The target is a TlpA family protein disulfide reductase from Gammaproteobacteria, a relative of thioredoxin. The site is made mostly of loops, with a few helical residues at its edges, and it combines a tryptophan, several aspartates and a stretch of accessible backbone.

Target sequence: MIKHKLITNLSVCLSLLFGSYAFAQKAPTFELPGDNKTINLKKLKGKVVYLDFWASWCAPCRKSFPWMNDMYSRYSDKNFSIIAVNLDASKSDAMKFLRGLPAKFDIAYDPDGIVASKYKLKVMPSSYLIDKNGALVFAHKGYREDDSNEIENKIRKLINSK

The starting design is an 80-residue minibinder: MSEERYVLAVRYRVNGRDVELVVPLPVDSEREAVRELEKFVARVVELLDPESLDVLVIDLEKGELLRRIRYDGETGFYYL

Predicted starting complex, target first:
């Protein structure tokens, strides 16, 4: 009787420890067309990656582009990359947006929503942080200007980690 | 008078009033139909600033939902 209780309690403790570890998973990998190159997430291991999902018809998605340009300017030489995955059904609609708000970072095109589906995207804008080992470590839904400092702090911590 | 293969099923709320309609799409592909959904959503949000919007693009021949876009002023856009 006492041995069964100890085994049960040990099993619960081990489940709690492994539960946290099991939720730290690799980011879904992908290969998408970009502008004049292919964007392959797997080839970015060793870098922190900020992954953003946007569309030209998503007005709040536009609000994050100046901030992402600033983050790219500050950190691109510090093992940091930004990929903005476009979900417009037509690339021409994305290009029209980008003429008015040029991106300093990489754009990848996912017109069929295949990569968005792998990330289980529900809300736009959404963004994700991927650490140097390719693990998905943070997800942010929606846009709020006052969240920008918190996200930058996470970027810096990940860049400075081993 | 052919029935169109692709339609938008639209619901939105403006000034406390609900509007429901079905918009036939004169297009020949899934990609074009999804683009029409995107354009419709952008126009409605820009022109009406609705309290809520829910639009589906449906392939009537296959009986399939191709894409759904929802908008509420609090959370923003839902991509479904």
């Amino acid at each position: 009787m006492i041995k069964h209780k100890l085994i049960t309690n040990l099993s619960v403790c081990l489940s709690l420890l492994f539960g946290s570890y099991a939720f730290a998973q690799k980011a879904p990998t992908f290969e998408l067309p970009g502008d004049n190159k292919t964007i392959n997430l797997k080839k970015l291991k060793g870098k922190v990656v900020y992954l953003d999902f946007w569309a030209s018809w998503c007005a709040p998605c536009r609000k994050s582009f100046p901030w992402m340009n600033d983050m790219y300017s500050r950190y691109s030489d510090k093992n940091f990359s930004i990929i903005a995955v476009n979900l417009d059904a037509s690339k021409s609609d994305a290009m029209k947006f980008l003429r008015g708000l040029p991106a300093k970072f990489d754009i990848a095109y996912d017109p069929d929503g295949i990569v968005a589906s792998k990330y289980k995207l529900k809300v736009m804008p959404s963004s994700y942080l991927i650490d140097k080992n390719g693990a998905l470590v943070f997800a942010h839904k929606g846009y709020r200007e006052d969240d920008s400092n918190e996200i930058e702090n996470k970027i810096r911590k990940l860049i400075n980690s081993k | 008078m052919s029935e169109e293969r692709y339609v938008l099923a639209v619901r939105y709320r403006v000034n406390g009033r609900d509007v429901e309609l079905v918009v036939p799409l004169p297009v020949d592909s899934e990609r074009e139909a999804v683009r029409e959904l995107e354009k419709f959503v952008a126009r409605v949000v820009e022109l009406l600033d609705p309290e809520s919007l829910d639009v589906l693009v449906i392939d009537l021949e296959k009986g399939e939902l191709l894409r759904r876009i929802r908008y509420d002023g609090e959370t923003g856009f839902y991509y479904l």

The binder's first helix lies along the target's W57, D88, A89 and S90, with arginines reaching to D93 and D112. Its fourth strand also touches W57, while its fifth hydrogen-bonds to the backbone of target K122 and M124. All structures and binding changes here are computed rather than measured, reflecting how a prediction model rates each interface.

Swap in V34D and the binder is predicted to end up far weaker than the starting design. Binder V34, on the first helix, rests against target A89, and with aspartate there the model cannot place the binder reliably. The likely cost is burying a charge against a small nonpolar side chain.

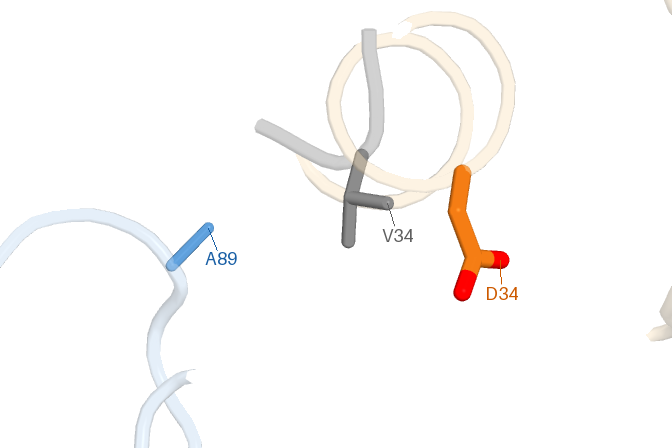
V34D beside target A89, with the old side chain in gray, the new one in orange and target residues in blue. The close-ups each come from a single predicted structure, whose polar contacts are dashed; the discussion ignores those that don't recur across predictions.

In the E38A variant, predicted recognition of the target is much poorer than at the start. Binder E38, a helical turn further on, touches target W57, D88 and A89 and hydrogen-bonds to W57 and the A89 backbone. Alanine's side chain cannot make those bonds, which may be why no dependable binding mode emerges.

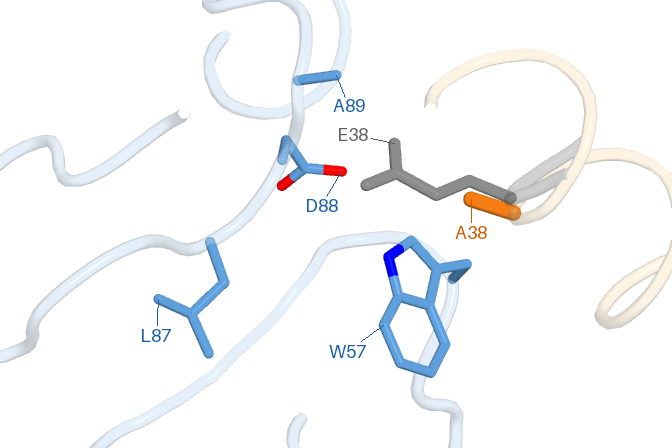
E38A with target W57, L87, D88 and A89.

Carrying E38D, the binder is probably far weaker than the starting design, and again its modelled placement is uncertain. Aspartate keeps the negative charge but is a carbon shorter. It plausibly falls short of glutamate's hydrogen-bond partners while still being repelled by the nearby target D88 and D93.

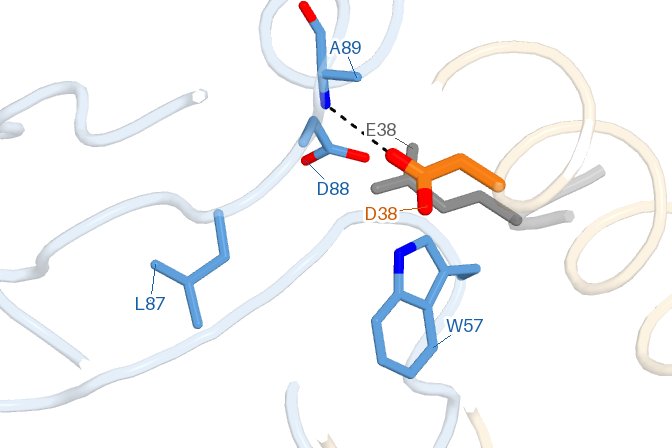
E38D with target W57, L87, D88 and A89.

Put in E38Q and the predicted result is a stronger binder. Glutamine stays against target W57 and D88, gives up the hydrogen bond to W57, and bonds to the backbone of L87 as well as A89. Elsewhere, binder R67 gains a hydrogen bond to the target's D112 backbone, and binder L80 meets target K122. The probable advantage is that glutamine has glutamate's reach without its charge, and its amide can donate to a backbone carbonyl. This candidate becomes the current lead, and E38Q is carried forward.

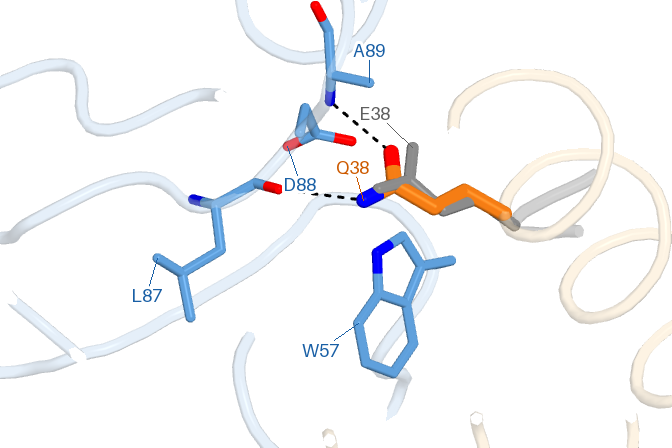
E38Q with target W57, L87, D88 and A89.

With S29T, modelled recognition is about equal to that of the current lead. Neither serine nor threonine in this binder loop keeps a consistent contact with the target, so the extra methyl group seems to have little to act on. The substitution is not kept.

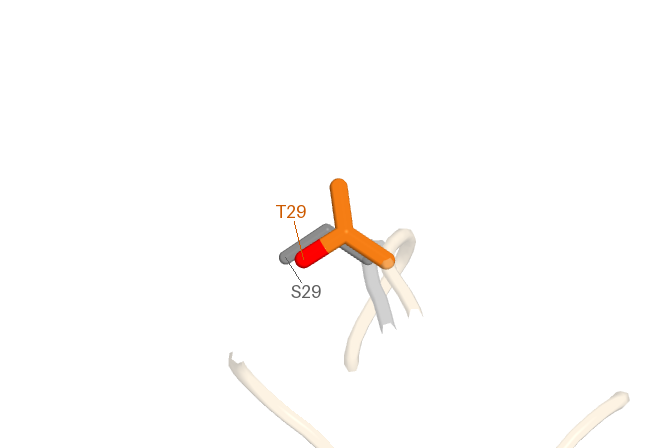
S29T, with no target residue near enough to be drawn.

A binder carrying Y79W is expected to be far weaker than the current lead. Binder Y79, on the fifth strand, nestles against target W57, L87 and M124 and pairs with the backbone of K122. Tryptophan trades L87 for L121, and the whole binder shifts. Despite some new contacts, binder R31 and V34 both leave target A89, and R31 also leaves P111. The larger ring may be levering the helix out of place.

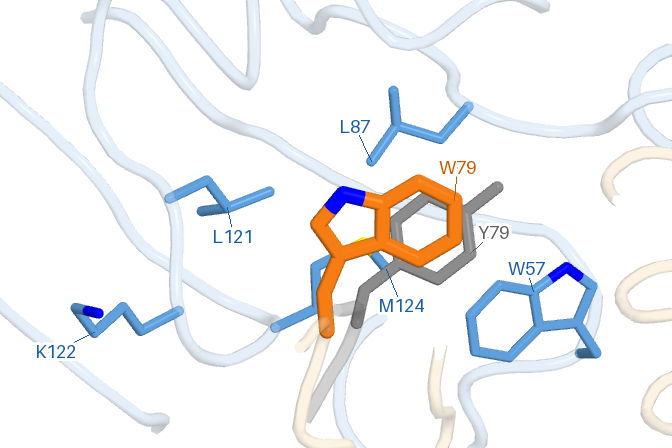
Y79W with target W57, L87, L121, K122 and M124.

Swap in F77W and predicted binding falls far below the current lead's. Binder F77, on the same strand, lies against target W57, C58 and P60. Tryptophan keeps the backbone hydrogen bond to target M124 and now leans on that residue, but loses C58. The bigger ring may fit less well, though so modest a change in contacts does not fully explain the drop.

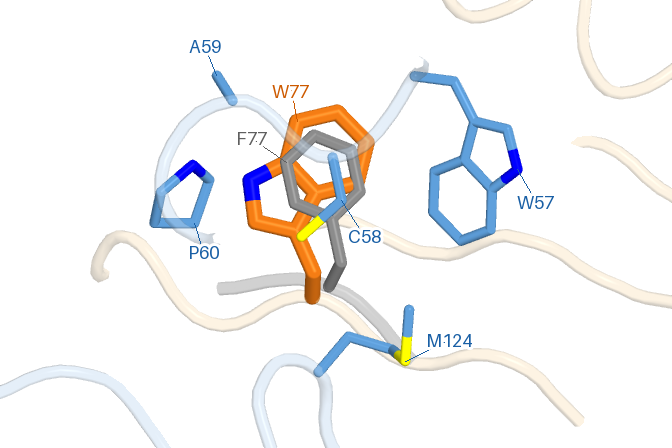
F77W with target W57, C58, A59, P60 and M124.

In the Y79F variant, computed recognition is much poorer than in the current lead. Only a hydroxyl is removed from the ring beside target W57, L87 and M124, yet the model no longer settles on a bound arrangement. The tyrosine's hydrogen bond to target K122 runs through its backbone, so the contacts leave this result unexplained.

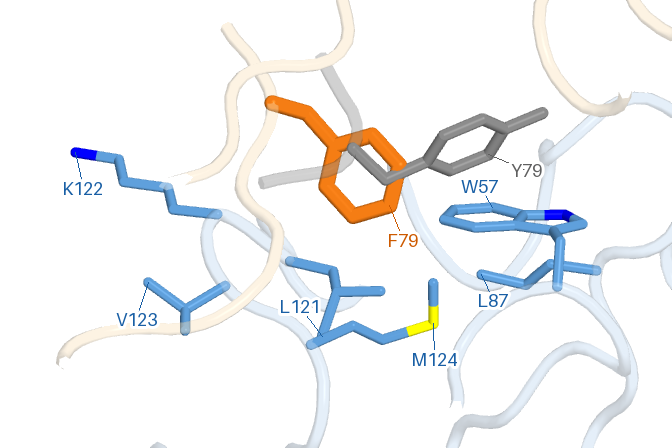
Y79F with target W57, L87, L121, K122, V123 and M124.

Carrying K39Y, the binder is predicted to be weaker than the current lead. Binder K39, on the first helix, only grazes target D93, and tyrosine finds no lasting partner. A positive charge may help near this acidic patch even without a firm salt bridge.

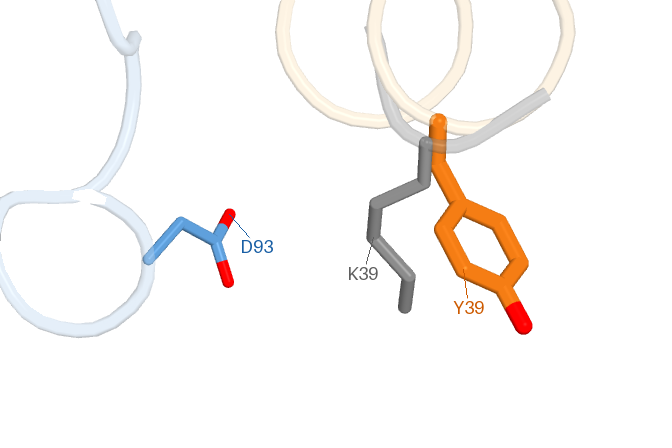
K39Y with target D93.

Make the substitution R31A and the binder comes out far weaker in the prediction. Binder R31, near the start of the helix, lies across target A89 and P111 and forms a salt bridge with D112. With alanine, no convincing complex forms, presumably because both the charge pairing and the long side chain's surface contact are gone.

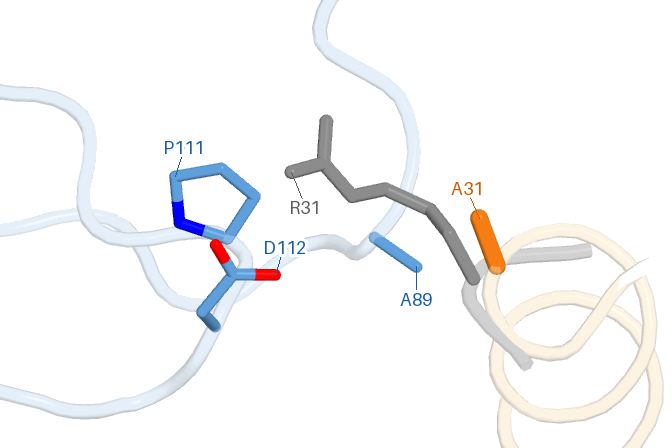
R31A with target A89, P111 and D112.

For the I69L candidate, predicted recognition is much poorer than for the current lead. Either side chain on the binder's fourth strand touches target W57. Binder Y79 picks up target A116 and L121, while binder L80 loses target K122. These changes do not clearly account for the loss, although isoleucine's branching near the backbone generally suits strands better.

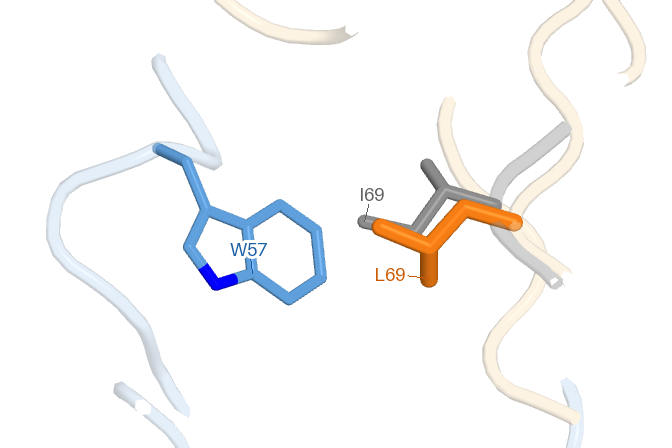
I69L with target W57.

With L80Y, the binder is expected to be about as strong as the current lead. Leucine and tyrosine at the binder's last position both rest on target K122, so the ring appears to add nothing useful. Leucine stays.

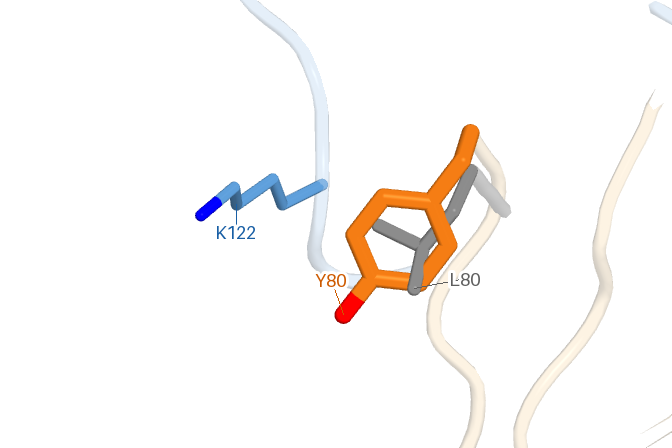
L80Y with target K122.

Swap in Q38Y and the modelled binder ends up far weaker. Tyrosine touches target W57 and A89 but lacks glutamine's hydrogen bonds to the L87 and A89 backbone. The binder moves, and although its fifth strand finds new contacts, V34, R67 and F77 lose their holds on target A89, D112 and W57, respectively. A neutral side chain is apparently not enough here without the right size and bonding geometry.

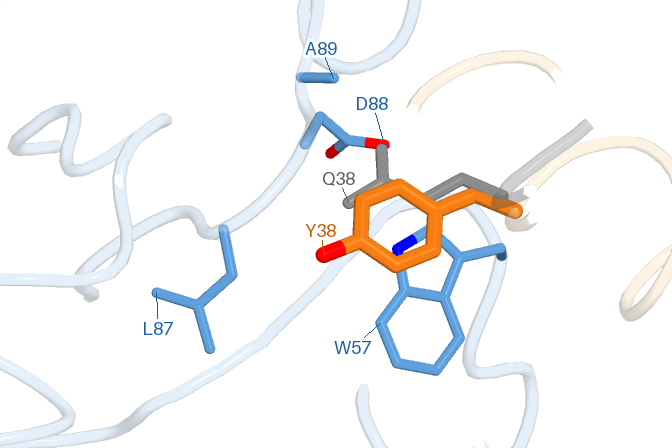
Q38Y with target W57, L87, D88 and A89.

In the L80V variant, recognition is predicted to be poorer than in the current lead. Valine still touches target K122, and binder Y78 now does too. No lost contact explains the decline, but valine may cover the lysine's long side chain less well than leucine or tyrosine.

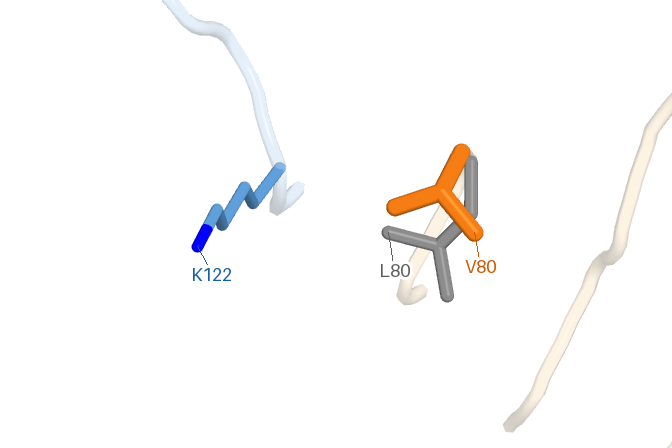
L80V with target K122.

Carrying F77H, the binder is predicted to be stronger than the current lead. Histidine leaves phenylalanine's place against target W57, C58 and P60 and sits by V123 and G142, as the fifth strand slides along by one residue. Binder Y78 fills the vacated spot, takes over the backbone pairing with target M124 and adds a hydrogen bond to the W57 backbone. Binder Y79 moves from target W57 to V123, and binder L80 now pairs with the K122 backbone while touching L121 and M124.

The smaller, more polar histidine plausibly favors this arrangement, in which tyrosine supplies both an aromatic ring and a hydrogen bond. That seems to outweigh losing the bond from binder R67 to target D112, and the substitution is kept.

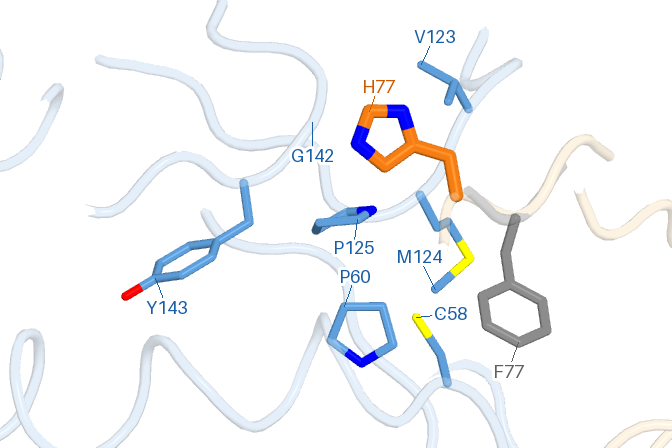
F77H with target C58, P60, V123, M124, P125, G142 and Y143.

The best design overall combines E38Q and F77H. Its interface is modelled with confidence, and it is predicted to bind far better than the starting design.

Final sequence: MSEERYVLAVRYRVNGRDVELVVPLPVDSEREAVRELQKFVARVVELLDPESLDVLVIDLEKGELLRRIRYDGETGHYYL

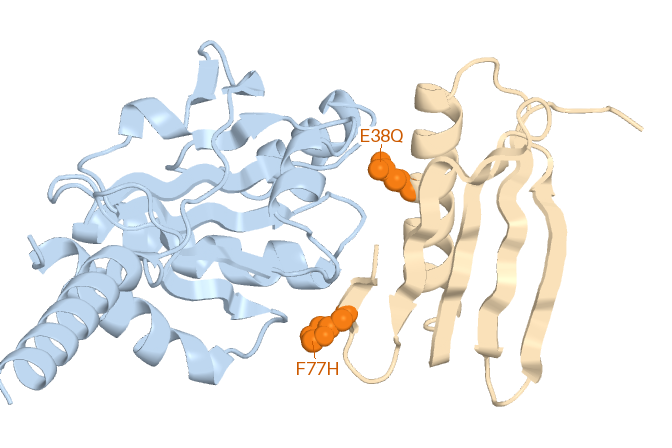
The final complex, with the target in pale blue, the binder in pale orange and the substituted side chains Q38 and H77 as orange spheres.

Against this target, the predictions favor a helix that complements the acidic surface around target A89. That means binder arginines at 31 and 35 for target D112 and D93, a nonpolar valine at 34, and lysine rather than tyrosine at 39. Position 38 does best with glutamine, a neutral amide long enough to reach the target backbone. Acidic, short or bulky residues there all fare worse.

Around target W57, the favored binder keeps A42 and I69, and pairs its fifth strand with the backbone of target K122 and M124. The best modelled arrangement has histidine at 77, tyrosine at 78 against target W57, C58 and P60, and leucine at 80. The predictions argue against tryptophan at 77 or 79, phenylalanine at 79, leucine at 69 and valine at 80, though all of these were assessed with the strand in its original alignment.